A binder for this PIN domain-containing protein from Sphingomonadales had to cover an oily patch with a charged rim. Aromatic and aliphatic side chains filled the middle of the site, while arginines, lysines and an aspartate lined its edges. The chemical problem was to shield the former from water without stranding the latter.

The target sequence: MKLLLDTHVVLWWLRDDPRLGPRSRAMIAGGNNEILVSIATPWEVAIKYRIGKLDESSMAVLDAIGSAGMSVIDIRRPHLEALEKLPKGHGDPFDHFILAQAGAEAATLMTGDRQMAAYGIPCIGIS

The starting design, a 64-residue minibinder: QPEHPDELTPEELFAALYAHGRDWYGDRFADLFDRLLRERGEENGPPEILALRAMEAMAILASQ

All structures and effects on binding here were computed from a model of the interface, and none was measured.

At the start, the binder's N-terminal loop ran along the target's Arg77. Its first helix lay against the target's Leu80, Pro93 and Phe97, and its third against Trp43, Ile47 and Phe94. Each round made swaps in the binder and compared the result with the current lead, the best design up to then.

Round 1 paired W24F with M55W, and predicted binding was greatly improved. In the first helix, Phe24 kept the old tryptophan's contacts with the target's Asp92, Pro93 and His96, giving up His90. In the third, Met55 had touched the target's Trp43 and Phe94, whereas Trp55 also reached Ala40, Ile75 and Phe97. The broad indole ring plausibly filled this hydrophobic area better, though the round could not divide the credit. Both swaps entered the lead.

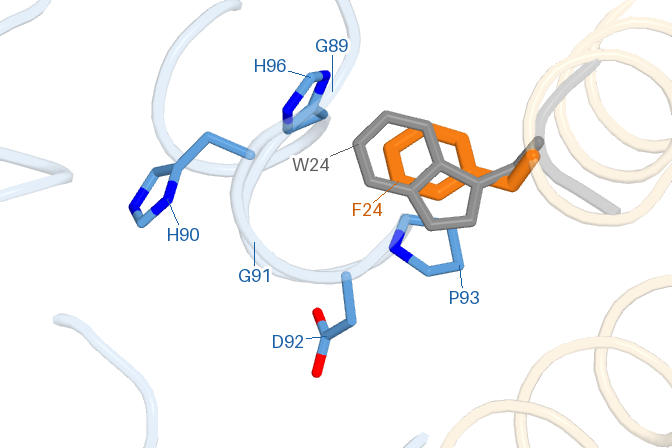
W24F near the target's Asp92, Pro93 and His96, with the old side chain in gray, the new one in orange and target residues in blue. Throughout, dashed lines are the polar contacts of just the one model drawn; the text counts only contacts that most of the models share.

Round 2 tried E7Q and Y25G, which scored far below the current lead. The binder's Glu7 had only grazed the target's Arg77, and Tyr25 had rested on Pro93. The variant could not be placed with confidence, leaving no new contacts to read. Glycine removes a ring and tends to loosen helices, a possible cause, but neither swap was tested alone.

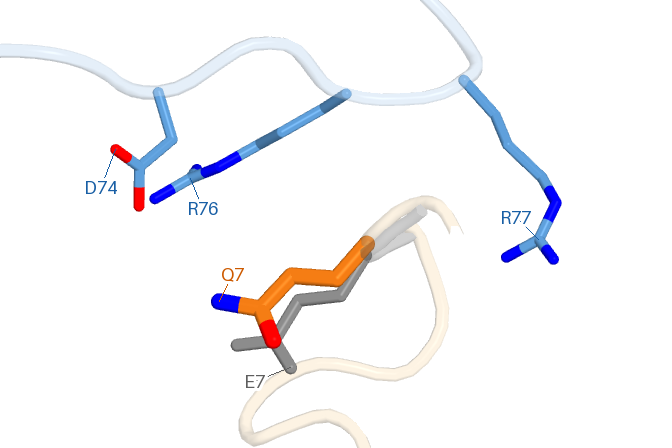
E7Q beside the target's Asp74, Arg76 and Arg77.

In round 3, D6Y with A59E came out far behind in the prediction. Asp6, in the binder's loop, had lain against the target's Arg76 and Pro78 and shared a backbone hydrogen bond with Arg77. Ala59 had nestled against the target's Ile47 and Phe94. No reliable binding mode emerged. Pushing a carboxylate between those oily side chains may have been costly, as may losing an acid near the arginines.

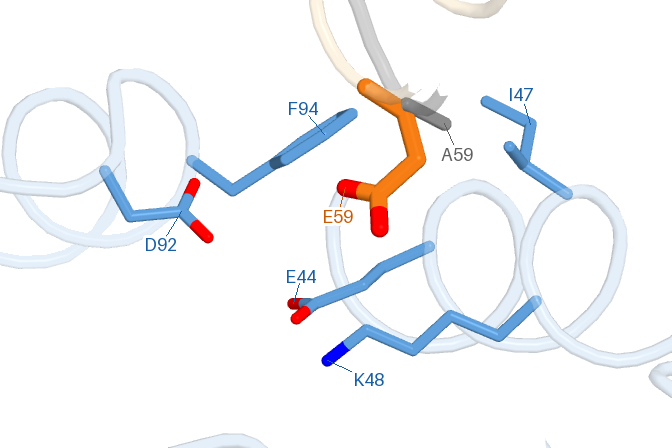
A59E among the target's Glu44, Ile47, Lys48 and Phe94.

Round 4 made the single swap W55F, which was predicted to diminish binding. Phe55 still met the target's Ala40, Trp43 and Phe94 and picked up Glu44 and Ile47, but it no longer reached Ile75 or Phe97. The binder's Leu52 also lost touch with Trp43. The smaller ring apparently could not span the same surface, so tryptophan stayed.

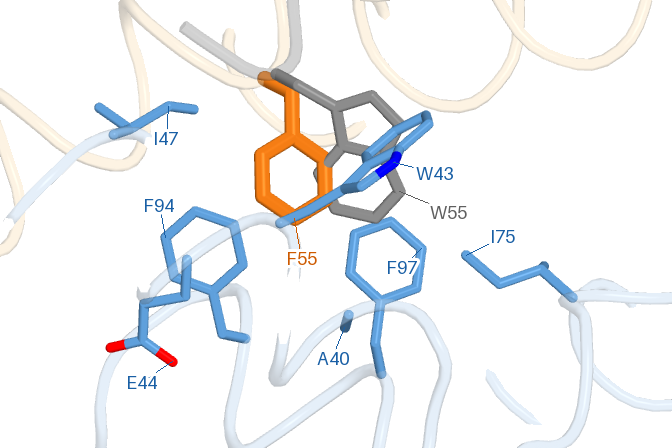
W55F with the target's Trp43, Ile47, Ile75, Phe94 and Phe97.

With A62S in round 5, predicted binding was improved. Near the end of the binder's third helix, Ala62 had scarcely brushed the target's Asp92. Ser62 settled against it and hydrogen-bonded to the target's Lys48, while the binder's Pro5 gained a backbone hydrogen bond to Arg77. A small hydroxyl seemed to suit this charged rim better than a methyl group, and the serine was carried forward.

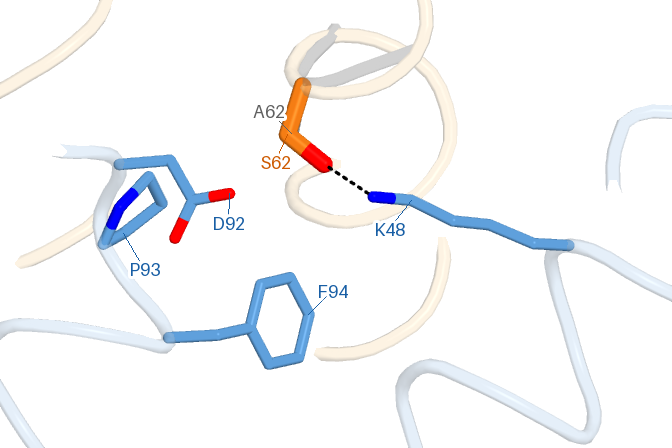
A62S next to the target's Lys48 and Asp92.

Round 6 combined L8M and Y25E and scored far below the current lead. The binder's Leu8 had been tucked against the target's Ile75, Arg76, Arg77 and Leu80, and Tyr25 had covered Pro93. The model found no convincing arrangement for the variant. Either a floppier side chain in the loop or a charge replacing the ring could have been responsible.

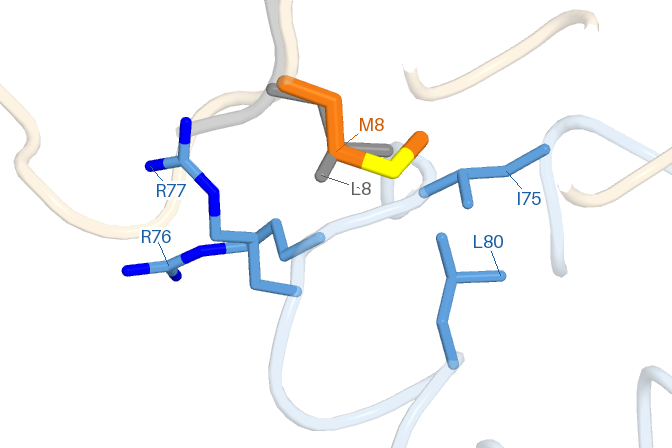
L8M alongside the target's Ile75, Arg76, Arg77 and Leu80.

L17F, in round 7, was predicted to diminish binding sharply. In the binder's first helix, Leu17 had leaned on the target's Phe97, but Phe17 met Ile75 instead. Its neighbors suffered too: the binder's His20 lost Phe97, and Trp55 lost both Ile75 and Phe97. The rigid ring probably crowded a space that those side chains already shared.

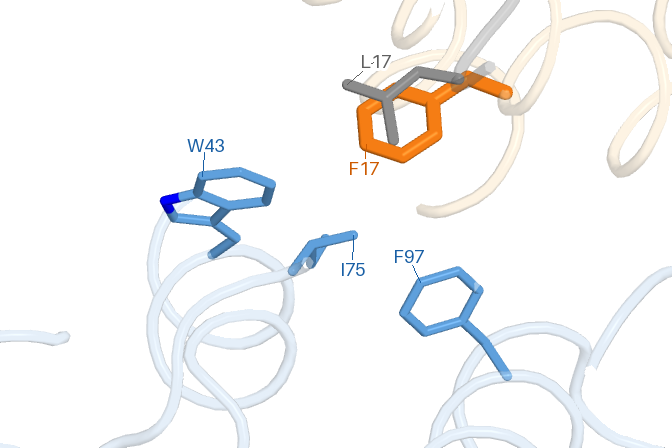
L17F near the target's Trp43, Ile75 and Phe97.

Round 8 introduced L17K and F24D, and predicted binding was greatly reduced. The binder's Leu17 had lain on the target's Phe97, and Phe24 on Asp92, Pro93 and His96. The new complex was too uncertain to inspect. Both swaps replaced nonpolar packing with charge, and Asp24 may also have been repelled by the target's Asp92.

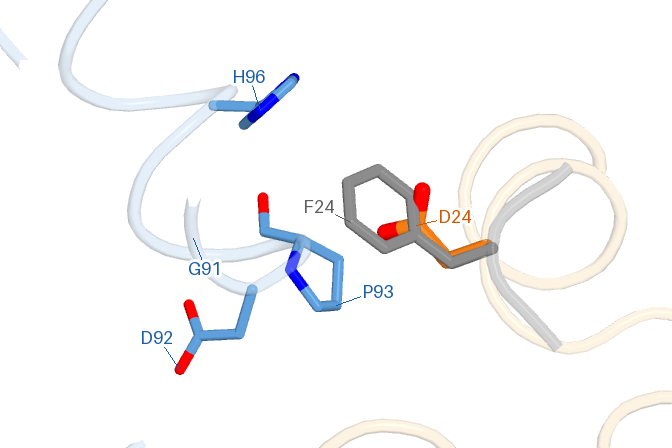
F24D laid onto the earlier design's pose, beside the target's Gly91, Asp92, Pro93 and His96.

H20F and M58L came out far behind in the prediction in round 9. The binder's His20 had touched the target's Leu83, Pro93 and Phe97 and hydrogen-bonded to the Pro93 backbone. Phe20 kept the Leu83 and Pro93 packing but lost Phe97 and the bond. Leu58, like the methionine before it, sat on the target's Pro93 and Phe94. The visible losses pointed toward position 20, without clearing the leucine.

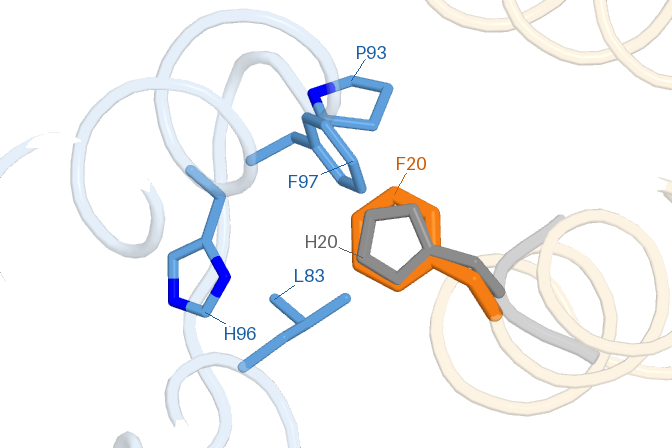
H20F with the target's Leu83, Pro93, His96 and Phe97.

Round 10 tested E7P, which scored far below the current lead. Pro7 preserved the glutamate's backbone hydrogen bond to the target's Arg77, but the binder's Pro5 lost its own, and Asp6 came away from Arg76. These modest changes hardly explained so large a drop. Proline may have constrained the loop, and it also removed a negative charge near the arginines.

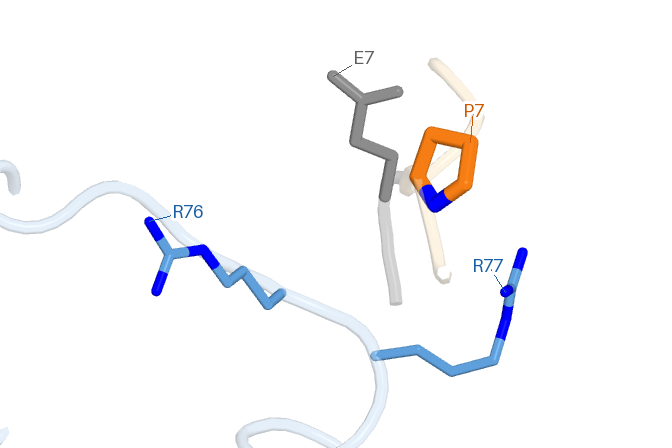
E7P beside the target's Arg76 and Arg77.

Predicted binding was reduced in round 11 by E7G with W55L. Gly7 retained the backbone bond to the target's Arg77, although the binder's Pro5 again lost its bond there. Leu55 reached only the target's Trp43 and Phe94, abandoning Ala40, Ile75 and Phe97. That fitted the idea that position 55 needed breadth, though the glycine could have contributed.

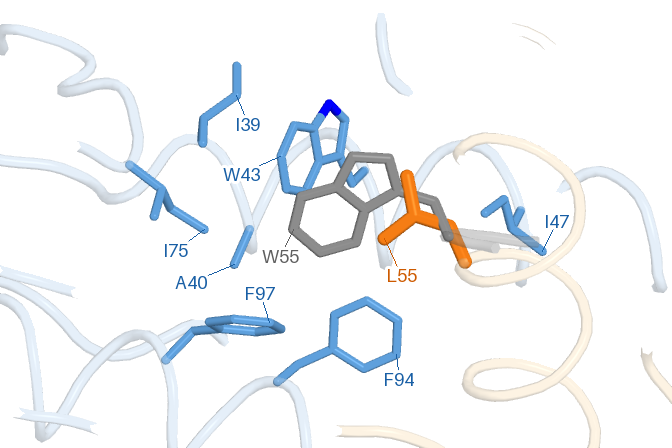
W55L among the target's Ala40, Trp43, Ile75, Phe94 and Phe97.

Round 12 applied F24W and W55M, restoring the original residues, and came out far behind in the prediction. The lead had set Phe24 on the target's Pro93 and His96 and spread Trp55 from Trp43 to Phe97, whereas this variant had no trustworthy placement. Ser62 was still present, so it evidently could not make up for undoing the pair.

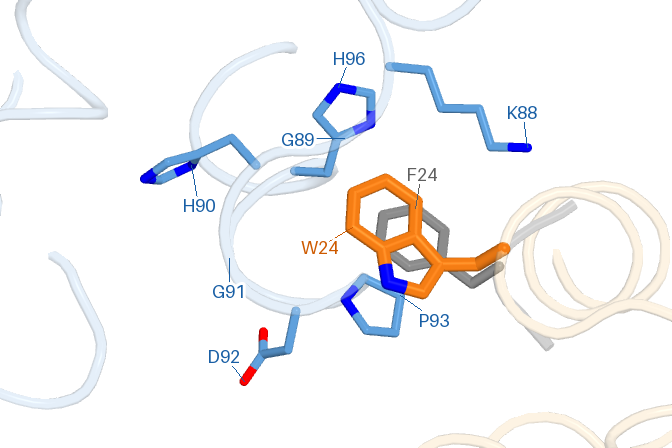
F24W along the target's Lys88 to Pro93 stretch and His96.

D6S and E12A, in round 13, were predicted to diminish binding severely. The binder's Asp6 had lain along the target's Arg76, Arg77 and Pro78, and Glu12 in the first helix had formed a salt bridge with Arg77. The variant's position was left unresolved. Stripping both acids from beside this basic patch was a likely cause, with their separate shares unknown.

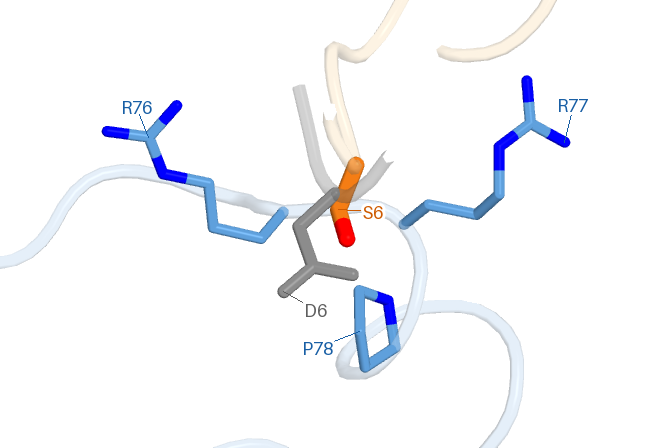
D6S near the target's Arg76, Arg77 and Pro78.

Round 14 brought H20K, which scored above the current lead and replaced it. Lys20 gave up the histidine's hydrogen bond to the target's Pro93 backbone, but kept Leu83, Pro93 and Phe97 and added His96. The binder's Trp55 meanwhile lost contact with Phe97. The old bond was therefore dispensable. Lysine's flexible hydrocarbon stem and polar tip perhaps fitted this spot better than either histidine or phenylalanine.

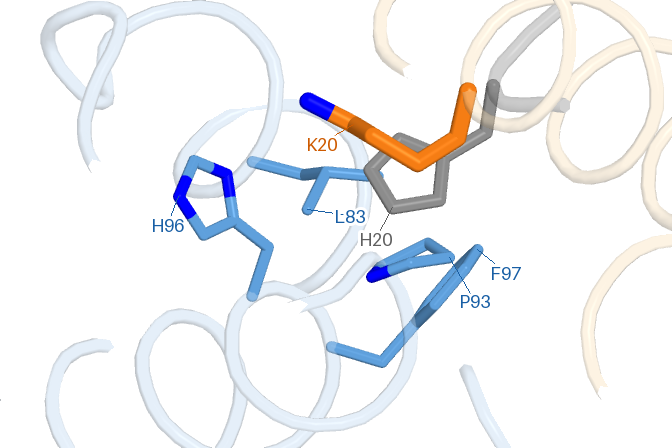
H20K with the target's Leu83, Pro93, His96 and Phe97.

In round 15, F24Y with L52A was predicted to boost binding. Tyr24 kept the ring's packing on the target's Asp92, Pro93 and His96 and added a hydrogen bond to the Gly91 backbone. In the third helix, Ala52 still touched the target's Trp43, as leucine had. The binder's Trp55 regained Phe97, and Leu13 reached Ile75. The new hydroxyl, the trimmed leucine or both may have helped, and both were kept.

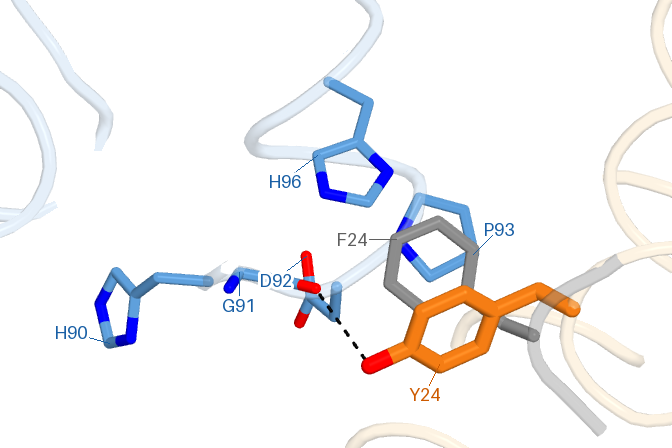
F24Y beside the target's Gly91, Asp92, Pro93 and His96.

Round 16 paired P5D with A59D, and predicted binding was greatly reduced. Pro5, in the binder's loop, had made only faint contact with the target's Arg77, while Ala59 had fitted against Ile47 and Phe94. No dependable pose was found. As in round 3, an acid facing those hydrophobic residues was the natural suspect, although again it had not come alone.

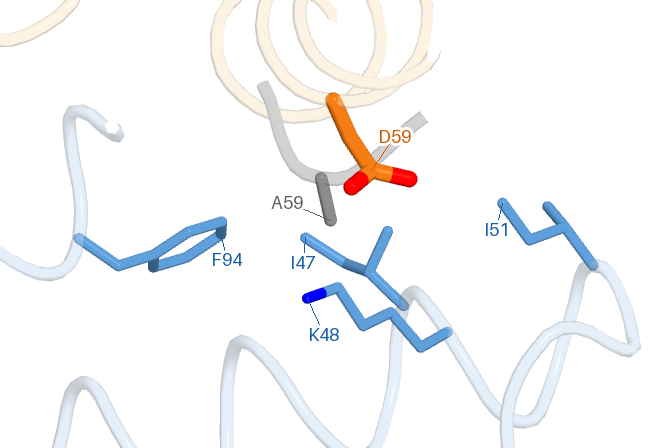
A59D near the target's Ile47, Lys48, Ile51 and Phe94.

The best design overall was the lead from round 15, carrying H20K, W24Y, L52A, M55W and A62S. It came out far ahead of the start in the prediction, with a confidently modelled interface in which Lys20 also hydrogen-bonded to the target's His96.

Its sequence: QPEHPDELTPEELFAALYAKGRDYYGDRFADLFDRLLRERGEENGPPEILAARAWEAMAILSSQ

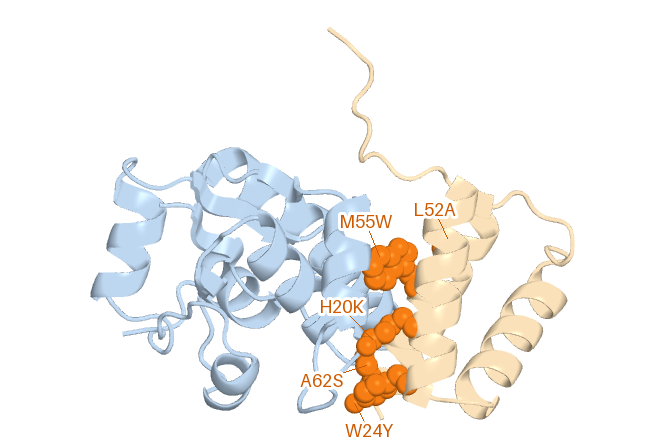
The whole final complex, with the target in pale blue, the binder in pale orange and side chains that differ from the start as orange spheres.

For this target, the predictions favored a broad tryptophan at binder position 55, spanning the target's Trp43, Ile75, Phe94 and Phe97, with leucine at 17 and a small alanine at 59. Toward the rim, they favored side chains that could both pack and hydrogen-bond: the binder's Lys20 by the target's His96, Tyr24 by Gly91 and Pro93, and Ser62 by Lys48. They also favored leaving the binder's Asp6, Glu7, Leu8 and Glu12 in place around the target's Arg77, and Tyr25 on Pro93.

The clearest things to avoid were a smaller ring at binder position 55, phenylalanine at 17 and proline at 7. Paired swaps also argued, less directly, against charges at 17, 24, 25 or 59 and against removing the acids that faced the target's arginines.